# Nanobody substitutions against a DUF2267 protein

The target is a DUF2267 domain-containing protein from Actinomycetes.

Target sequence: MQYEEFIAQVCQDASIGDRTRAESAVEASLHVLGQRLAGSEPLDLAAQLPARLREVLTGHQDTGETFGVDEFCRRVAQREGNHASPDAALDHARAVLGTVARTVGAREVDQLRSQLPPGYTVLMQ

Starting nanobody, numbered sequentially: QVQLQESGGGLVQAGGSLRLSCAASGSLSRVLLSGWYRQAPGKQRELVAAITSKGLTDYANSVKGRFTISRDNAANTVYLQMNSLKPEDTAVYYCNVLRKEYSRSLGSYWGQGTQVTVSS

The predicted pose of the binder on its target:
Amino acid sequence: MQYEEFIAQVCQDASIGDRTRAESAVEASLHVLGQRLAGSEPLDLAAQLPARLREVLTGHQDTGETFGVDEFCRRVAQREGNHASPDAALDHARAVLGTVARTVGAREVDQLRSQLPPGYTVLMQ
Amino acid sequence: QVQLQESGGGLVQAGGSLRLSCAASGSLSRVLLSGWYRQAPGKQRELVAAITSKGLTDYANSVKGRFTISRDNAANTVYLQMNSLKPEDTAVYYCNVLRKEYSRSLGSYWGQGTQVTVSS
Repeated sequence: MQYEEFIAQVCQDASIGDRTRAESAVEASLHVLGQRLAGSEPLDLAAQLPARLREVLTGHQDTGETFGVDEFCRRVAQREGNHASPDAALDHARAVLGTVARTVGAREVDQLRSQLPPGYTVLMQ
Repeated sequence: QVQLQESGGGLVQAGGSLRLSCAASGSLSRVLLSGWYRQAPGKQRELVAAITSKGLTDYANSVKGRFTISRDNAANTVYLQMNSLKPEDTAVYYCNVLRKEYSRSLGSYWGQGTQVTVSS
């Protein structure tokens, strides 16, 4: 999936009418996902994403933070700042993670699910 | 700021049931995500169940089919119905809500916890 197609899919899934806001949603969710993932998983996912998004995901290598879905959404909202209402963070995170799951292979989706606690499935449904 | 008050914990025989309640001091209409977590001695806190403001639910595999999360916006309360309890369910249970704040941010709030003990 190319960068423009990735952004368009997120716009559609989260009903975002503005490209700048969609890019902010994508950046925020991938950044926080990179903080949550450990080991080689950010690199494995990034290899299958559009080139413009790879460093967003991999910028926090080996941080290994173990926060739940509540903190995930809080960080997404904080990072989006004025580009989104904070109550949209859950929908934005769902749209971004759903688009990642459609972009990467089944093995990488399984690896992603294996690192995330059960509560994260509300983001991946 | 929101305060959460858990209740309904206690001692129960294996196979029994308990219903946990989490009463919020403010409206749940601003709450995007609610959850019940548990922590057994010497273990990390884990999510047990979650429910979104739109009613989407998720459960830990160890409790699927036995536990049910729900929310009552009129009562400003989140519930966890726990059936077919096992000794492995013994833990302190914590309520959590993720709430929209007036400062254009999200706040994560935790209750003080309620002890659930399941005897064999």

All structures, and all judgments of whether binding rises, falls or holds, are computed rather than measured.

## The binding loops

Would ordering p.Leu32Lys, p.Leu33Val and p.Thr57Glu together give me a better binder? No, a far worse one is predicted. In CDR1, Leu32 originally rests against target Asp87 and Leu33 against target Val69, while CDR2's Thr57 grazes target Gln125. The variant has no reliable pose, so its contacts cannot show which substitution matters.

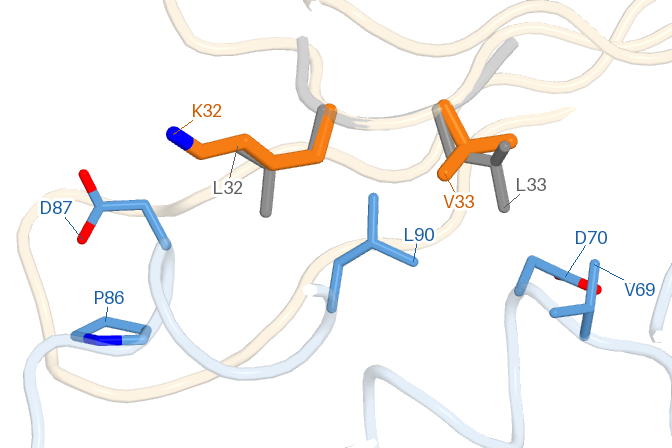
Substitutions p.Leu32Lys and p.Leu33Val, overlaid on the earlier pose near target Val69 and Asp87, with old side chains gray, new ones orange and target residues blue. In every panel, a dashed line is a polar contact in that particular model; the description keeps to bonds found in a majority of the models.

Does the p.Lys100Pro variant still hold onto the target as well as before? Yes, and far better by prediction, so it is carried forward. Proline gives up this CDR3 position's salt bridge to target Asp87 but still packs there. Binder Arg30 takes over the bridge, and Leu32 and Leu33 reach target Leu90. Proline's rigid ring may steady the loop.

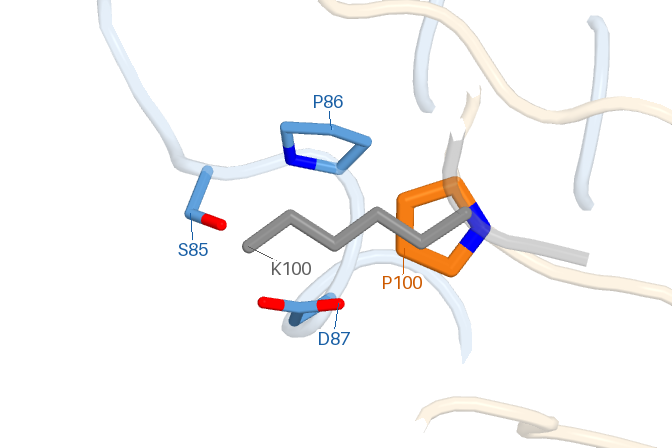
Substitution p.Lys100Pro beside target Ser85, Pro86 and Asp87.

Would a variant with p.Thr57Pro, p.Asp58Asn and p.Ser105Tyr outcompete the best design so far? No, it is predicted to lose heavily. In CDR2, Asn58 keeps a hydrogen bond to target Thr121 but loses aspartate's bonds to the backbone of target Gly119 and Thr121, perhaps because an amide accepts hydrogen bonds less well. Pro57 and CDR3's Tyr105 offer little contact.

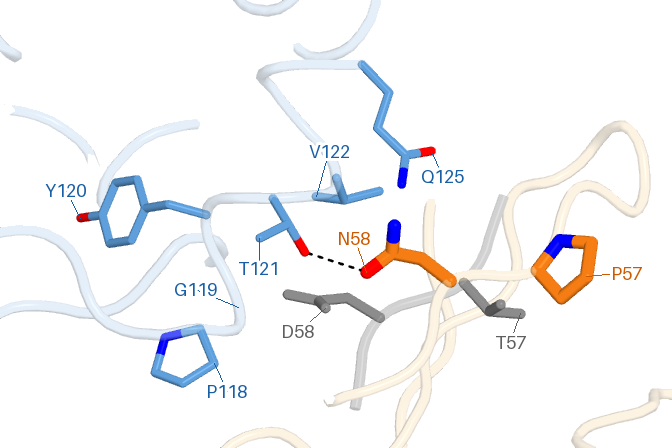
Substitutions p.Asp58Asn and p.Thr57Pro near target Gly119, Thr121 and Val122.

## CDR3 and the target helices

Would ordering p.Leu106Trp improve on my current binder? No, predicted binding is far worse. CDR3's Leu106 nestles among target Cys73, Arg74, Ala77 and Pro86. With tryptophan, no dependable pose emerges, suggesting that its double ring is too bulky for this site.

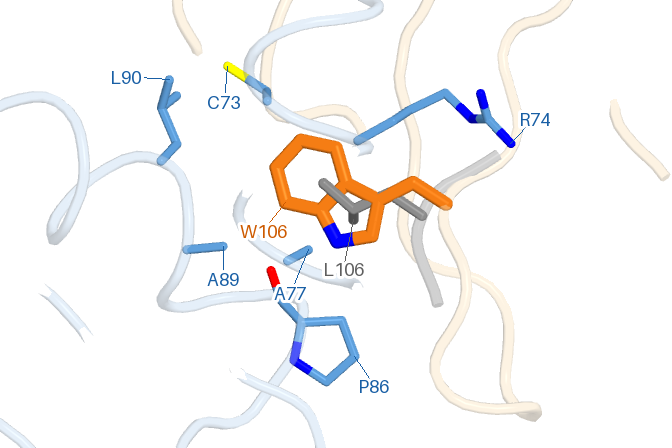
Substitution p.Leu106Trp among target Cys73, Arg74, Ala77 and Pro86.

Does the target stay as firmly held with p.Leu98Val, p.Pro100Ser and p.Leu106Phe? No, the modelled hold is much weaker. CDR3's Leu98 spans target Asp70 and Cys73, whereas the shorter valine reaches only Asp70. Ser100 hydrogen-bonds to target Asp87, and Phe106 keeps leucine's partners while adding target Asp70. These additions evidently cannot offset the lost reach or loop rigidity, though the cause is not isolated.

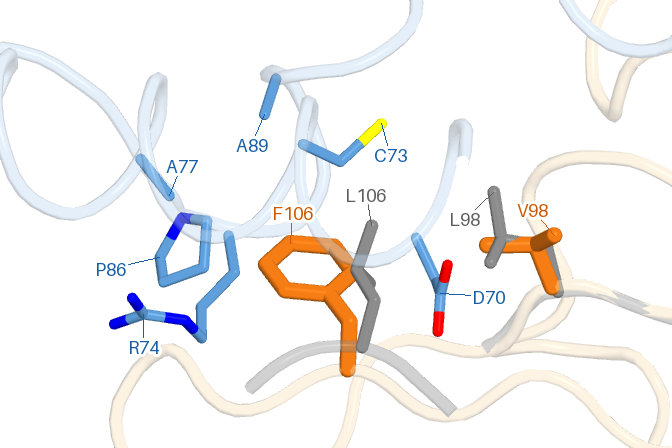
Substitutions p.Leu106Phe and p.Leu98Val near target Asp70 and Cys73, with the old binder overlaid on the new pose.

Would p.Tyr59Phe, p.Leu98Ala and p.Ser108Arg together outcompete the best design so far? No, a heavy loss is predicted, with no trustworthy pose. Alanine probably cannot fill Leu98's place, and arginine is much larger than CDR3's Ser108, which hydrogen-bonds to target Asp70. CDR2's Tyr59 only brushed target Pro118.

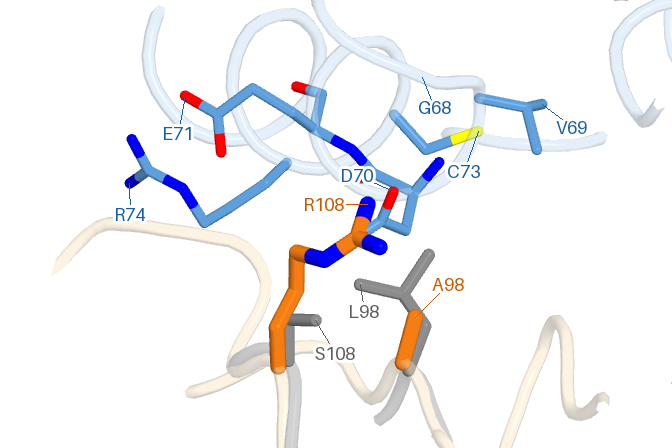
Substitutions p.Ser108Arg and p.Leu98Ala, overlaid on the earlier pose near target Asp70 and Cys73.

Would I get a better binder by ordering p.Leu33Tyr, p.Leu98Val and p.Ser108Arg? No, a much poorer one is expected, and its placement is uncertain. Binder Leu33 lies against target Val69 and Leu90, a nonpolar patch that may not suit tyrosine. The other substitutions both alter residues touching target Asp70, so any could contribute.

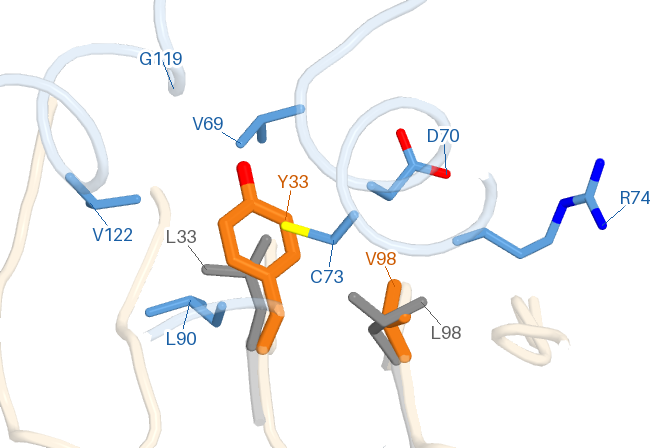
Substitutions p.Leu33Tyr and p.Leu98Val, overlaid on the earlier pose near target Val69, Asp70 and Leu90.

Does a variant with p.Thr52Ser, p.Arg104Gly and p.Ser108Glu hold on as well as before? No, far less well in the prediction. CDR2's Ser52 keeps target Leu90 but loses Val122. Glycine removes CDR3 Arg104's hydrogen bonds to target Asn82 and the Ala84 backbone. Glu108 replaces a hydrogen bond to target Asp70 with a nearby like charge, which probably repels it.

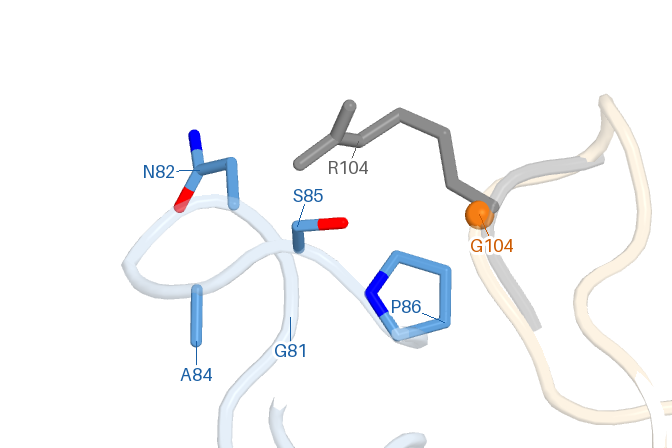
Substitution p.Arg104Gly near target Asn82, Ala84 and Pro86.

Would the p.Tyr59Leu, p.Ser105Asp and p.Leu106Tyr variant win the competition for the target? No, it is predicted to fall far behind, with no convincing pose. Binder Tyr59 and Ser105 had only glancing contacts, making the aromatic ring in Leu106's site the likeliest cause, although this is unproven.

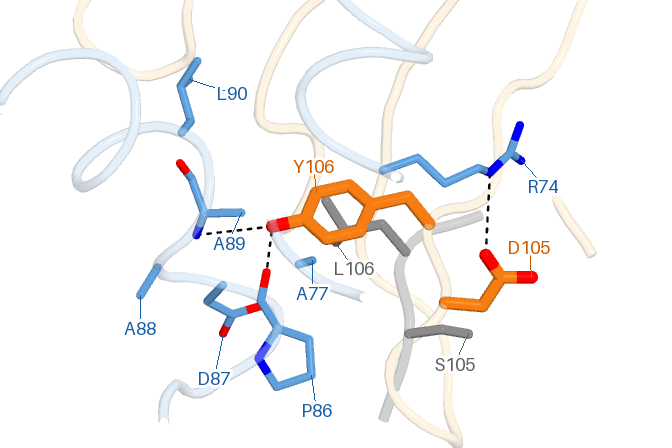
Substitutions p.Leu106Tyr and p.Ser105Asp near target Arg74, Ala77, Pro86 and Asp87.

## CDR2 and CDR3 across the binding face

Would ordering p.Leu56Phe, p.Leu98Phe and p.Arg104Asn give me a better binder? No, the prediction is far worse and the pose unresolved. CDR2's Leu56 leans on target Arg94, and Leu98 on target Asp70 and Cys73. Rings may crowd either site, while asparagine may be too short to reproduce Arg104's hydrogen bonds.

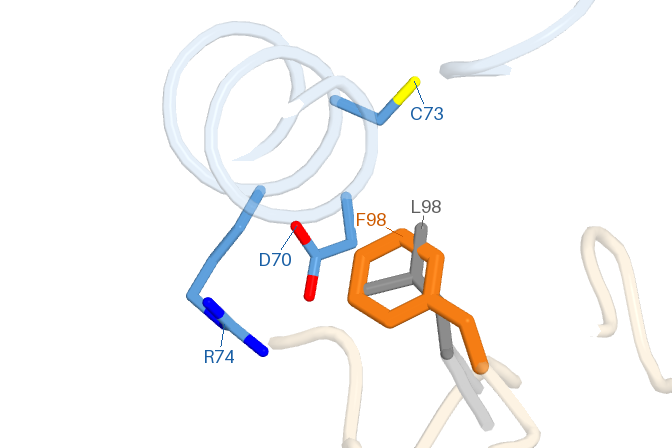
Substitution p.Leu98Phe beside target Asp70, Cys73 and Arg74.

Does the hold on the target survive p.Lys54Tyr, p.Leu56Pro and p.Ser108Arg? No, it is predicted to weaken greatly, and no reliable pose remains. Uncharged tyrosine cannot replace CDR2 Lys54's salt bridge to target Asp91. Proline may distort the loop beside target Arg94, and arginine may crowd target Asp70.

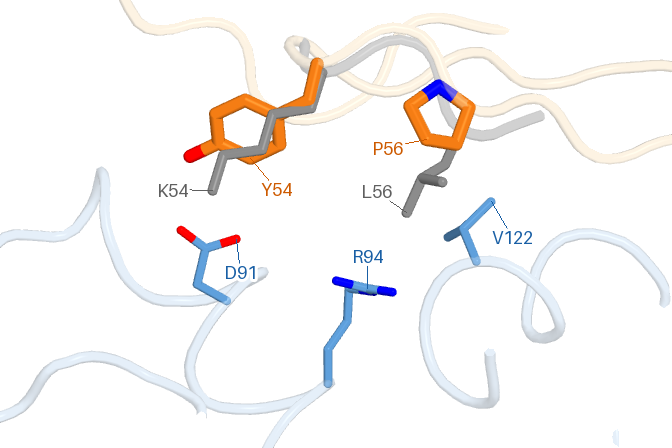
Substitutions p.Lys54Tyr and p.Leu56Pro, overlaid on the earlier pose near target Asp91 and Arg94.

Would p.Tyr102Gly, p.Ser105Asn and p.Ser108Thr together outcompete the best design so far? Yes, by prediction they would, and these CDR3 substitutions are all carried forward. Position 102 has no lasting contact before or after, Asn105 skims target Gln78 and Pro86, and Thr108 only grazes target Asp70, losing serine's hydrogen bond. Binder Asn96 now bonds to Asp70 instead of Tyr37. The contacts do not clearly explain the gain.

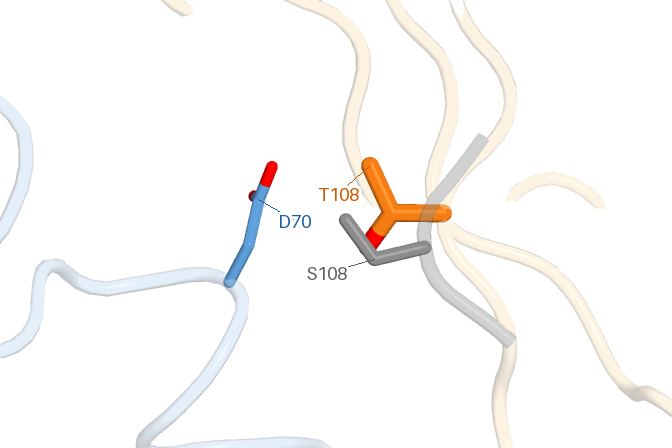
Substitution p.Ser108Thr beside target Asp70.

Would ordering p.Leu98Phe alone improve on this design? No, predicted binding is far worse, with no credible pose. This isolates position 98, where leucine packs against target Asp70 and Cys73. Together with the valine and alanine variants, it suggests that the site needs leucine's particular size and shape.

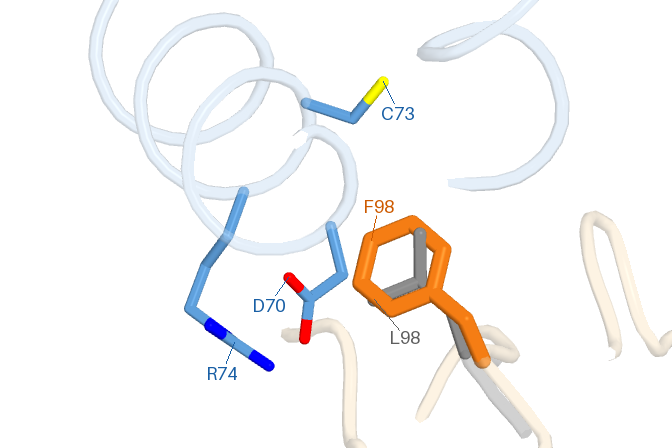
Substitution p.Leu98Phe near target Asp70, Cys73 and Arg74.

Does a variant with p.Arg99Tyr, p.Ser103Pro and p.Asn105Ser hold on as well as before? No, its predicted hold is weaker. In CDR3, position 99 still makes no steady contact, position 103 still skims target Pro86, and Ser105 loses a light touch on target Gln78. Such small differences explain little, though loop shape may matter.

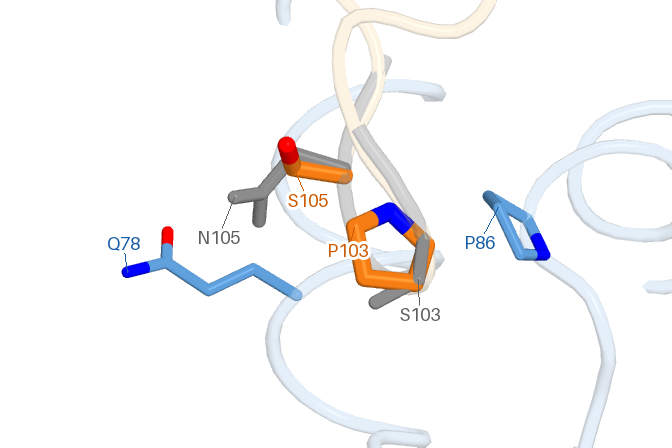
Substitutions p.Asn105Ser and p.Ser103Pro near target Gln78 and Pro86.

Would the p.Asp58Gln variant outcompete the best design so far? No, it is predicted to lose by a wide margin, without a dependable pose. Binder Asp58 hydrogen-bonds to target Thr121 and the backbone of Gly119 and Thr121. Glutamine is longer and neutral. Since asparagine also lost those backbone bonds, the short, charged carboxylate seems important.

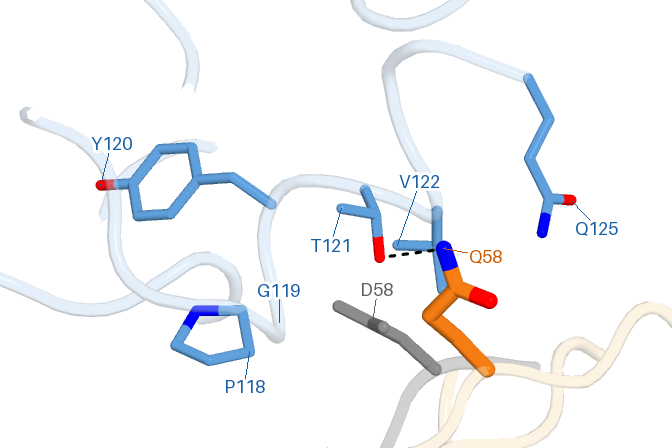
Substitution p.Asp58Gln near target Gly119, Tyr120 and Thr121.

Would ordering p.Leu33Phe, p.Thr57Pro and p.Thr108Leu give me a better binder? No, a far worse one is expected. Phe33 keeps target Val69 and Asp70 but loses Leu90, while Leu108 now packs against Asp70. Pro57 loses threonine's faint contacts and may shift CDR2, since binder Leu56 leaves target Arg94 and Asp58 loses its bond to the target's Thr121 backbone.

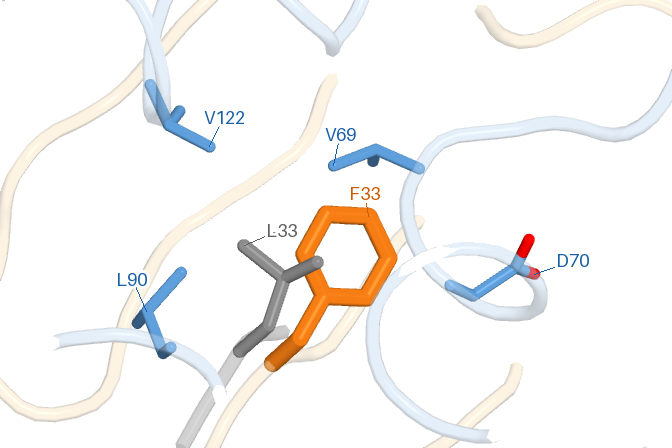
Substitution p.Leu33Phe near target Val69, Asp70 and Leu90.

## The whole interface

The best design overall carries p.Lys100Pro, p.Tyr102Gly, p.Ser105Asn and p.Ser108Thr. It has a confidently modelled interface and is predicted to bind far better than the starting nanobody.

Final sequence: QVQLQESGGGLVQAGGSLRLSCAASGSLSRVLLSGWYRQAPGKQRELVAAITSKGLTDYANSVKGRFTISRDNAANTVYLQMNSLKPEDTAVYYCNVLRPEGSRNLGTYWGQGTQVTVSS

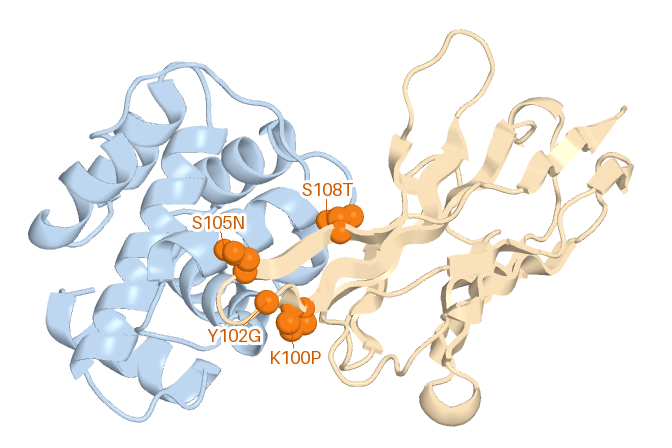
The final complex, with the target pale blue, the binder pale orange and side chains that differ from the start as orange spheres.

The predictions favor leucines against the target's helices: binder Leu98 on Asp70 and Cys73, Leu106 among Cys73, Arg74, Ala77 and Pro86, and Leu32 and Leu33 around Leu90. They also favor Asp58 at the target's Gly119 to Thr121 stretch. The evidence is most direct for positions 58, 98 and 106, and for proline at 100, each tested alone.

Around this core, the favored design pairs binder Arg30 and Lys54 with target Asp87 and Asp91, and hydrogen-bonds binder Asn96 and Arg104 to target Asp70 and Asn82. Binder Thr52 and Leu56 pack against target Leu90 and Arg94, respectively.

The predictions argue against aromatic rings at 98 or 106 and an amide at 58. From combined substitutions only, they also discourage shortening Leu98, replacing Leu33, proline at 56 or 57, and large or charged side chains at 108.